The target is damage-inducible protein DinB from Rhodobacterales.

Target sequence: MSVAYFRSLARNNAWANATLFETVCAMPKGVYHREFPSFFGTLARTLNHIYEVDLYYIDALLGGGKGRAIFRREDIDEPLALAGAQRETDAALIAACDGLADADLPRSVTVERPDGPSQERTDHLLLHLFQHQIHHRGQVHALLSQAGVTPPQLDEFFLVWDRAETAKPYWKDGTE

Starting minibinder sequence: SYSEEEKKEFREKLDKALDMLDPEFAFLKKLALKQADQQLEDDDFSEEDKKKFLESLREAAKGSKQEDIVEEIIEIVNQ

This is the structural model for those sequences.
């Protein structure tokens, strides 16, 4: 697998989160914390879980040393504040992927687990992170529907025929 | 609670002050205005709600290059 795919996946992830938070920040007052029948119970908890796991794996990718201390963080209670935090993390993931060479993909990353450190290939960790993002954004999409909030389309990025206007700037970066 | 005139004044000040953000943070202006518009639909919107909103804006910019600019935005909006 080429680093080019990871670079585009990181940009897709940033676009999808930005798109989702446009809806979340425009929700009626109180919906963010409303309880629904779902795995995490609320939009707030689900969105905070996405962010927390991003912090955890990005820290591991960058050798930041925080490890499992990241899971001691308080949830961010306001949608605008979480949108800012998620934006920063998505930009960091883009920068991390942009810094990869193909030779880095099979290299070991140390991940702190409850029972000690484990070793994961860089590419497997990135694939897991993107899979985790998509999985839980699906839960947020369903929760929005339960709340009577029209969910945004989150798959209009890669194919030219239905690419969203908001996705187009992510393809304009001719970086050196 | 804020009157409709006070809500309009707050919204207009916020909109103008958010133009101080760098272009790379233009989406923060978009999100902040979407959330402010939703909260201002509440008949009971209060000074405490405004304070809480501005604190969430401060938190959204925390650790970024825009931290100082957002503090200035908050000061302007509170005039």
């Amino acid at each position: 697998m080429s680093v080019a795919y990871f670079r585009s996946l990181a940009r897709n992830n940033a676009w999808a989160n930005a798109t989702l938070f446009e809806t979340v920040c425009a929700m009626p007052k109180g919906v963010y914390h409303r309880e629904f029948p779902s795995f995490f119970g609320t939009l707030a908890r689900t969105l905070n879980h996405i962010y927390e796991v991003d912090l955890y794996y990005i820290d591991a990718l960058l050798g930041g040393g925080k490890g499992r201390a990241i899971f001691r963080r308080e949830d961010i209670d306001e949608p605008l504040a979480l949108a800012g935090a998620q934006r920063e993390t998505d930009a960091a993931l883009i920068a991390a992927c942009d810094g990869l060479a193909d030779a880095d993909l099979p290299r070991s990353v140390t991940v702190e687990r409850p029972d000690g450190p484990s070793q994961e290939r860089t590419d497997h960790l990135l694939l897991h992170l993107f899979q985790h993002q998509i999985h839980h954004r699906g839960q947020v999409h369903a929760l929005l529907s339960q709340a009577g909030v029209t969910p945004p389309q989150l798959d209009e990025f890669f194919l030219v025929w239905d690419r969203a206007e908001t996705a187009k700037p992510y393809w304009k970066d001719g970086t050196e | 609670s804020y009157s409709e005139e006070e809500k309009k004044e707050f919204r207009e000040k916020l909109d103008k002050a958010l133009d101080m953000l760098d272009p790379e943070f233009a989406f923060l202006k978009k999100l902040a205005l979407k959330q402010a518009d939703q909260q201002l639909e509440d008949d009971d919107f209060s000074e405490e709600d405004k304070k809480k909103f501005l604190e969430s804006l401060r938190e959204a910019a925390k650790g970024s290059k825009q931290e100082d600019i957002v503090e200035e935005i908050i000061e302007i909006v509170n005039q």

Every structure and outcome described here is computed rather than measured.

## Variant 1: F27→E/L31→Y/K52→R

In the binder's helix 2, F27 rests against target R87, and L31 against target F21, E22 and C25. K52, in helix 3, forms a salt bridge with target E78.

This variant is predicted to be strongly affinity-lowering, so the starting design remains the incumbent. No reliable binding pose emerges. Putting a charge and a bulkier ring on a hydrophobic face may be responsible, but the three changes cannot be separated.

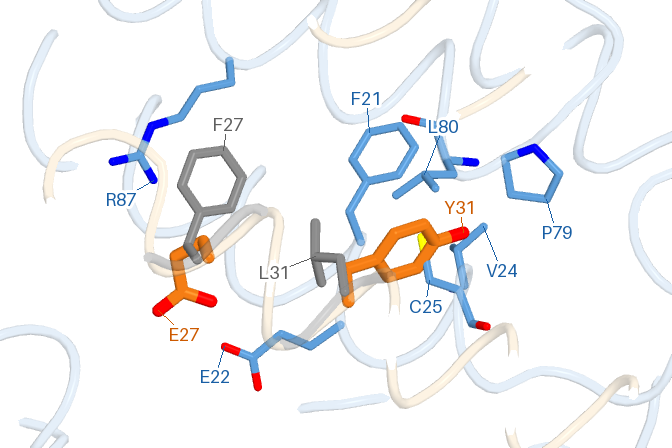
L31→Y/F27→E laid onto the incumbent's pose, with old side chains gray, new ones orange, and target F21, E22, V24, C25, P79, L80 and R87 blue. Throughout, dashed lines are the polar contacts of just the one model drawn; only those that persist from model to model count as bonds in the text.

## Variant 2: Q39→N

Binder Q39, in helix 2, makes no lasting contact with the target.

With Q39→N included, the binder is expected to outbind the incumbent, and it takes that place. The shorter amide grazes target K29, while binder Q35 gains packing against target P79, so the benefit may be indirect.

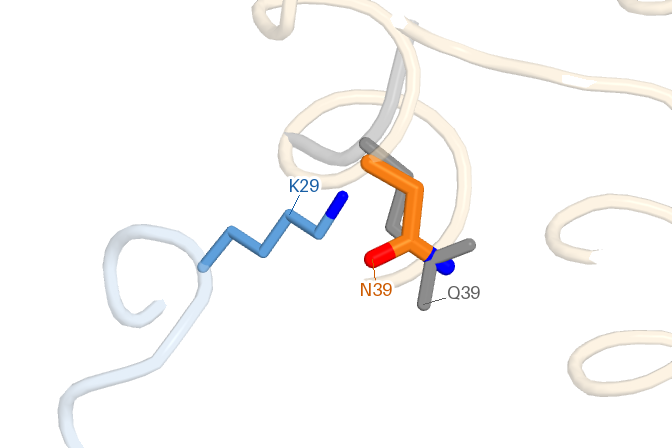
Q39→N beside target K29.

## Variant 3: F27→Q/D42→Q/S56→G

Binder F27 lies against target R87, loop residue D42 forms a salt bridge with target K29, and S56 in helix 3 touches target E78.

If we introduce these changes, we see much looser predicted binding, and the incumbent stays. The complex cannot be modelled with confidence. Losing an aromatic ring, neutralizing a charge and placing flexible glycine in a helix could each contribute.

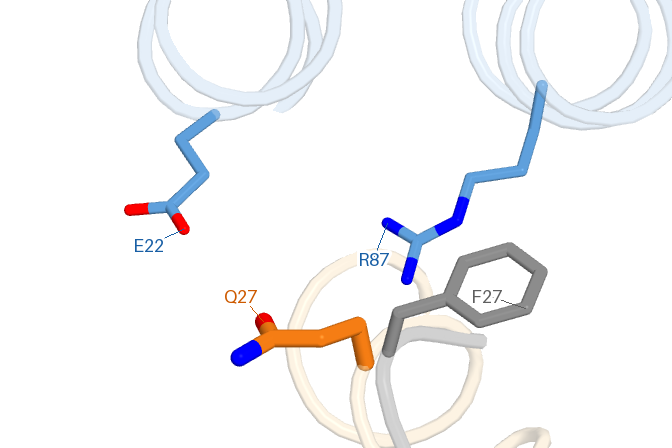
F27→Q laid onto the incumbent's pose, near target E22 and R87.

## Variant 4: L28→I/A32→L/S56→I

In the binder's helix 2, L28 brushes target L80 and A32 sits against it. Binder S56 contacts target E78.

After these changes, the binder is predicted to bind far more loosely, so they are discarded. Its placement is uncertain. Enlarging two small residues may crowd the interface, and β-branched isoleucine suits helices less well than leucine.

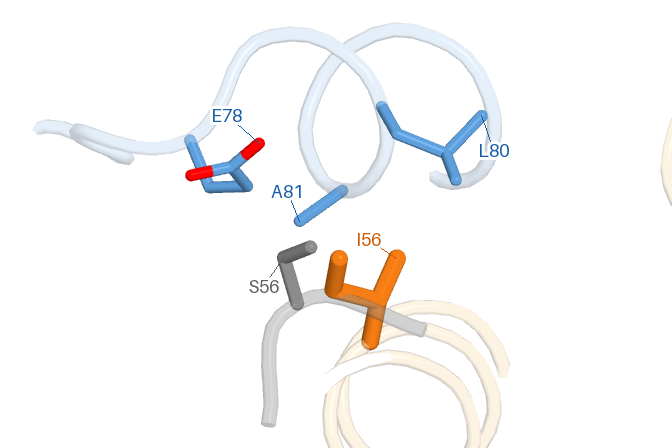
S56→I with target E78, L80 and A81.

## Variant 5: K62→F

K62, in a binder loop, makes only glancing contact with target E88.

The K62→F variant is one to drop: it is computed to bind much worse. Phenylalanine finds no steady partner. Lysine may offer a useful attraction to the glutamate, but so faint a contact does not explain so large a loss.

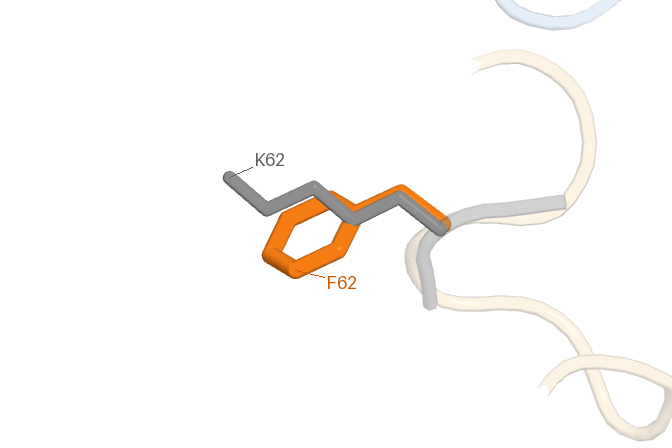
K62→F, with no target residue near enough to draw.

## Variant 6: L28→M/L31→I/A60→L

Binder L28 skims target L80, L31 meets target E22 and C25, and A60 in helix 3 rests on target L80.

The predicted effect on affinity is highly detrimental, and the incumbent stands. M28 reaches target R87, I31 trades target C25 for L80, and L60 covers target L80, A83 and G84, with a backbone hydrogen bond to R87. Among other shifts, binder A32 leaves target L80 and binder D49 loses its salt bridge to target K29. The new contacts seem to come at the expense of the original fit.

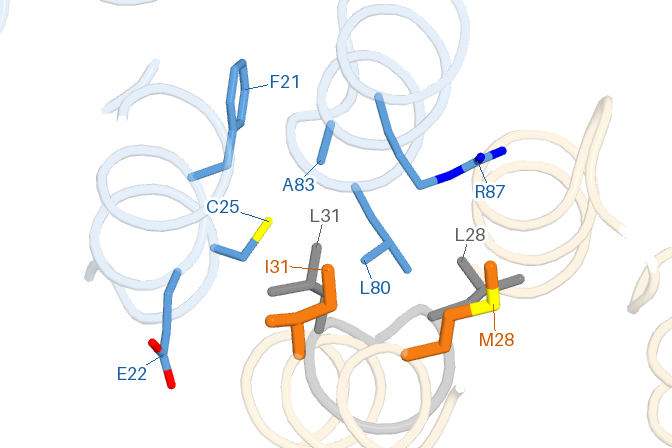
L31→I/L28→M among target F21, E22, C25, L80, A83 and R87.

## Variant 7: D42→E

The binder's loop residue D42 lies against target K29 and pairs with its charge.

Variant D42→E is predicted to lower affinity sharply and is set aside. E42 still touches the lysine, but the salt bridge is gone. The extra methylene probably misplaces the carboxylate, so conserving charge is not enough.

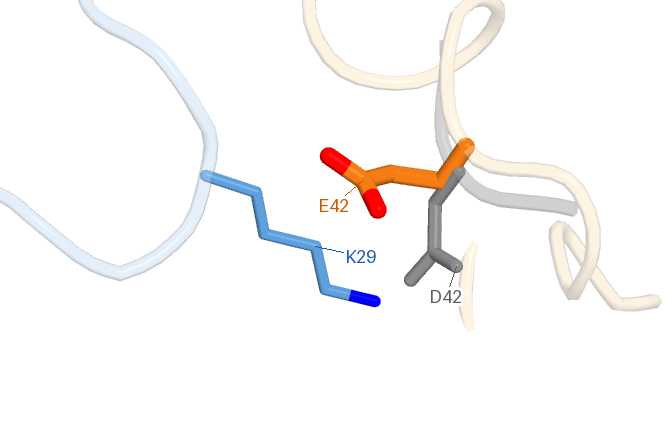
D42→E beside target K29.

## Variant 8: F27→L/K34→R/A60→I

Binder F27 contacts target R87, K34 further along helix 2 contacts target A26, and A60 contacts target L80.

As long as these changes are included together, the binder is expected to fall far short of the incumbent, which stays. No dependable pose is found. Crowding at position 60 is plausible, as it is also enlarged in variant 6, though neither variant isolates it.

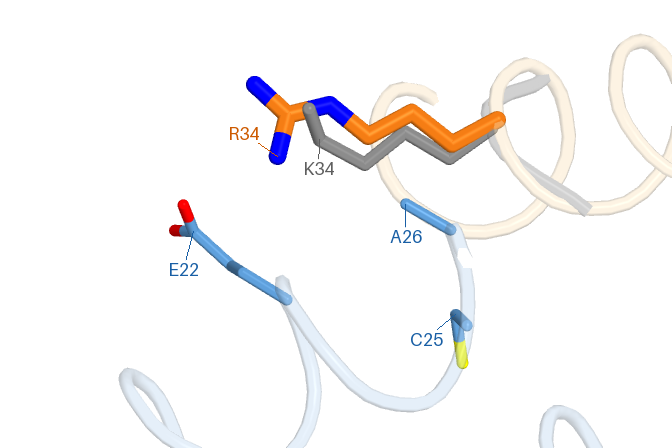
K34→R laid onto the incumbent's pose, near target E22, C25 and A26.

## Variant 9: F53→Q

F53, in the binder's helix 3, presses against target L80.

If we introduce F53→Q, modelled binding becomes much looser, so phenylalanine is kept. The variant has no convincing pose. A polar amide presumably cannot replace the ring in burying the target's leucine, and may also weaken the binder's own core.

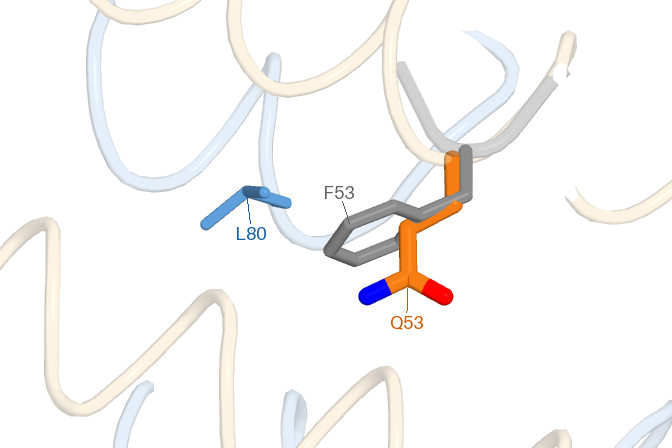
F53→Q laid onto the incumbent's pose, beside target L80.

## Variant 10: A32→I/K52→Q/A60→L

Binder A32 and A60 both touch target L80, while binder K52 lies along target E78 in a salt bridge.

After these changes, predicted binding is far weaker, and none is carried forward. The binder cannot be placed reliably. Larger side chains may fill the space that target L80 needs, although the missing charge could also matter.

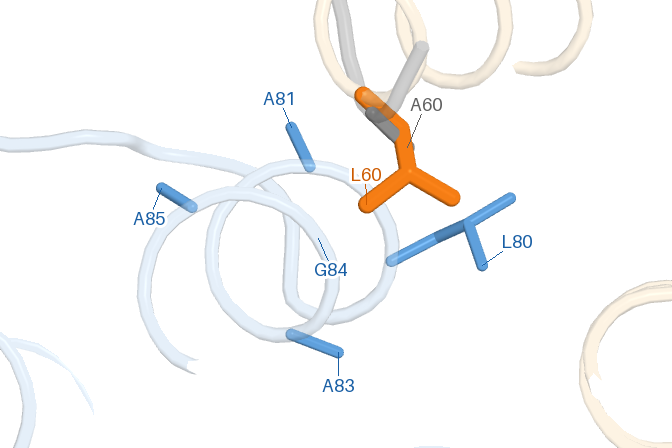
A60→L laid onto the incumbent's pose, with target L80, A81, A83, G84 and A85.

## Variant 11: F27→I/K30→I/K34→R

Along the binder's helix 2, F27 meets target R87, K30 forms a salt bridge with target E22, and K34 touches target A26.

This variant is dropped, with much poorer computed binding. I27 adds target A18, I30 touches target E22 without pairing charges, and R34 takes over that salt bridge. Neighboring contacts are gained, but binder L31 loses target C25 and binder Q35 loses target P79. The relocated bridge may be a poor substitute, though the contacts single out no cause.

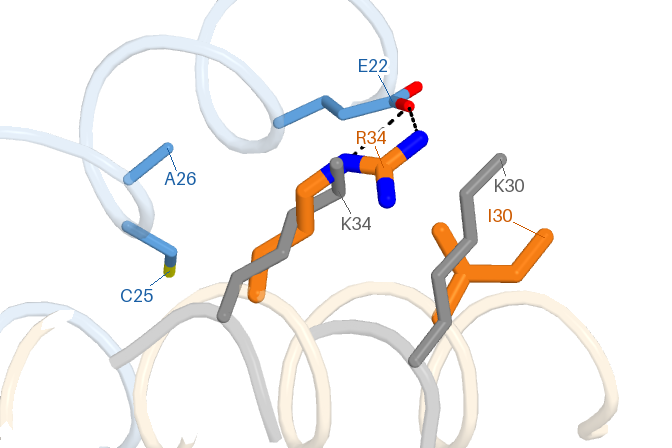
K34→R/K30→I with target E22, C25 and A26.

## Variant 12: A32→G

Binder A32 sits in helix 2, against target L80.

The expected effect on affinity is detrimental, so alanine stays. G32 only grazes the leucine, although binder L31 gains target F21. Alanine's methyl group probably provides both packing and helix stability.

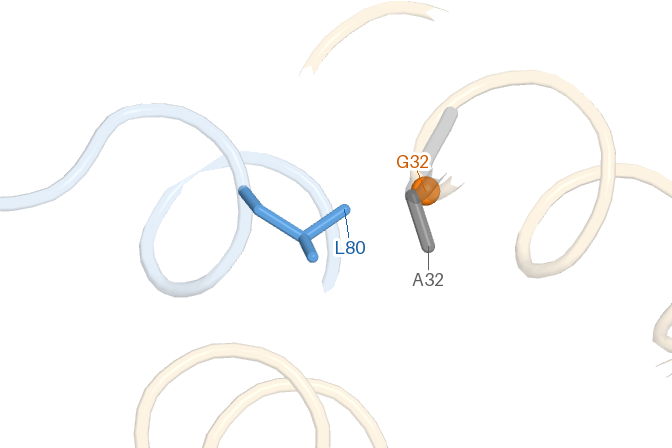
A32→G beside target L80.

## Variant 13: Q35→R

Q35, in the binder's helix 2, lies against target P79 and L80 and hydrogen-bonds to the target backbone at C25 and L80.

Variant Q35→R is predicted to be affinity-enhancing and becomes the incumbent. R35 hydrogen-bonds to the backbone of target C25 and M27 while resting on C25 and P79. Arginine's length and multiple donors likely suit the carbonyls exposed where a target helix ends.

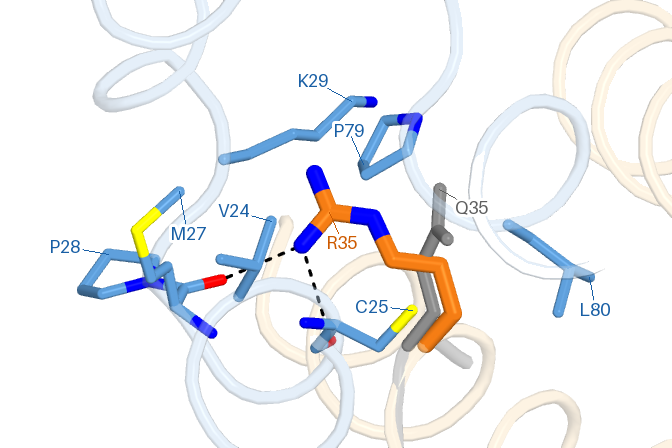
Q35→R among target V24, C25, M27, P28, K29, P79 and L80.

## Variant 14: F27→L/N39→Q/S56→A

Binder F27 leans on target R87, N39 brushes target K29, and S56 touches target E78. N39→Q restores the starting residue.

With all three included, the binder is expected to outbind the incumbent and replaces it. L27 shifts to target A18, Q39 grazes target E78, and A56 touches both E78 and L80. Binder E24 and F25 now engage target R87, and binder L31 gains target F21. However, binder R35 loses its hydrogen bonds to the target backbone, and K34 loses target A26.

Alanine may steady helix 3 and extend the hydrophobic surface around target L80, but no single change can be credited. F27→L also appears in variant 8, suggesting that its companions drive that loss.

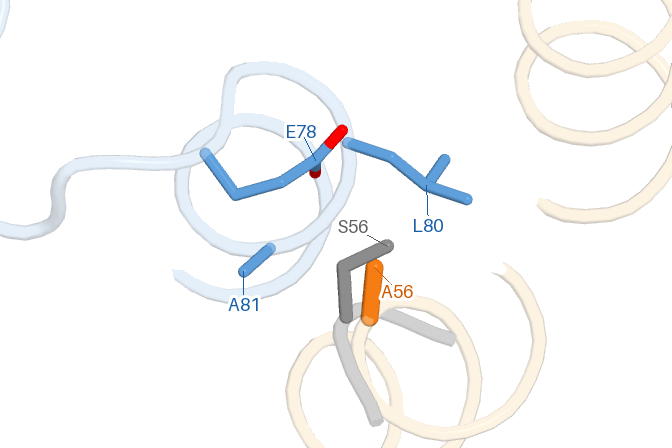
S56→A with target E78, L80 and A81.

## Variant 15: E59→V

E59, in the binder's helix 3, just reaches target A81.

If we introduce E59→V, predicted binding holds about steady, and the incumbent is retained. V59 settles against target A81, while binder A56 loses target L80. The gain and loss may cancel.

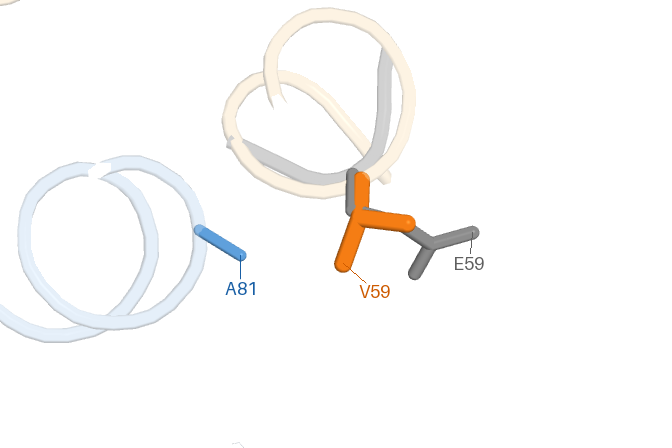
E59→V beside target A81.

## What the predictions favor

The best design is variant 14, predicted to bind far better than the start. Its net changes are F27→L/Q35→R/S56→A.

Final sequence: SYSEEEKKEFREKLDKALDMLDPEFALLKKLALKRADQQLEDDDFSEEDKKKFLEALREAAKGSKQEDIVEEIIEIVNQ

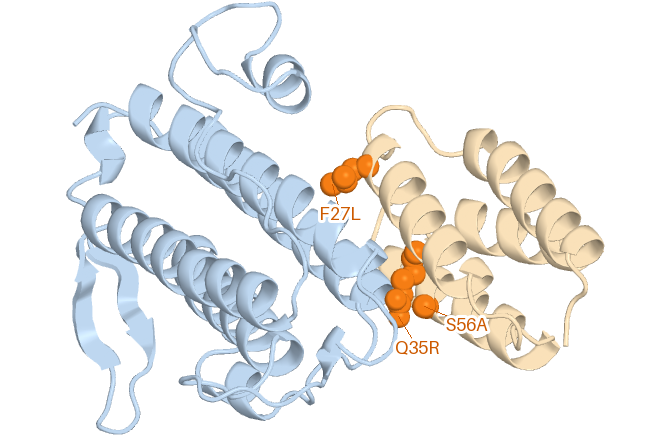
The final complex, with the target pale blue, the binder pale orange, and side chains that differ from the start as orange spheres.

The predictions favor a hydrophobic cradle for target L80, built from large binder residues F53 and L57 and small ones A32, A56 and A60. Nearby, binder leucines 27 and 31 cover target A18, F21, E22 and C25.

Around this center they favor matched charges: binder K30 with target E22, binder D42 with target K29, and binder R35, which in the final model pairs with target E78 and lies against C25, P79 and L80.

Single changes argue against glycine at binder position 32, glutamate at 42, glutamine at 53 and phenylalanine at 62. Combined changes suggest, less firmly, avoiding polar residues at 27, replacements for L31, and bulky side chains at 32 or 60, where target L80 appears to need room.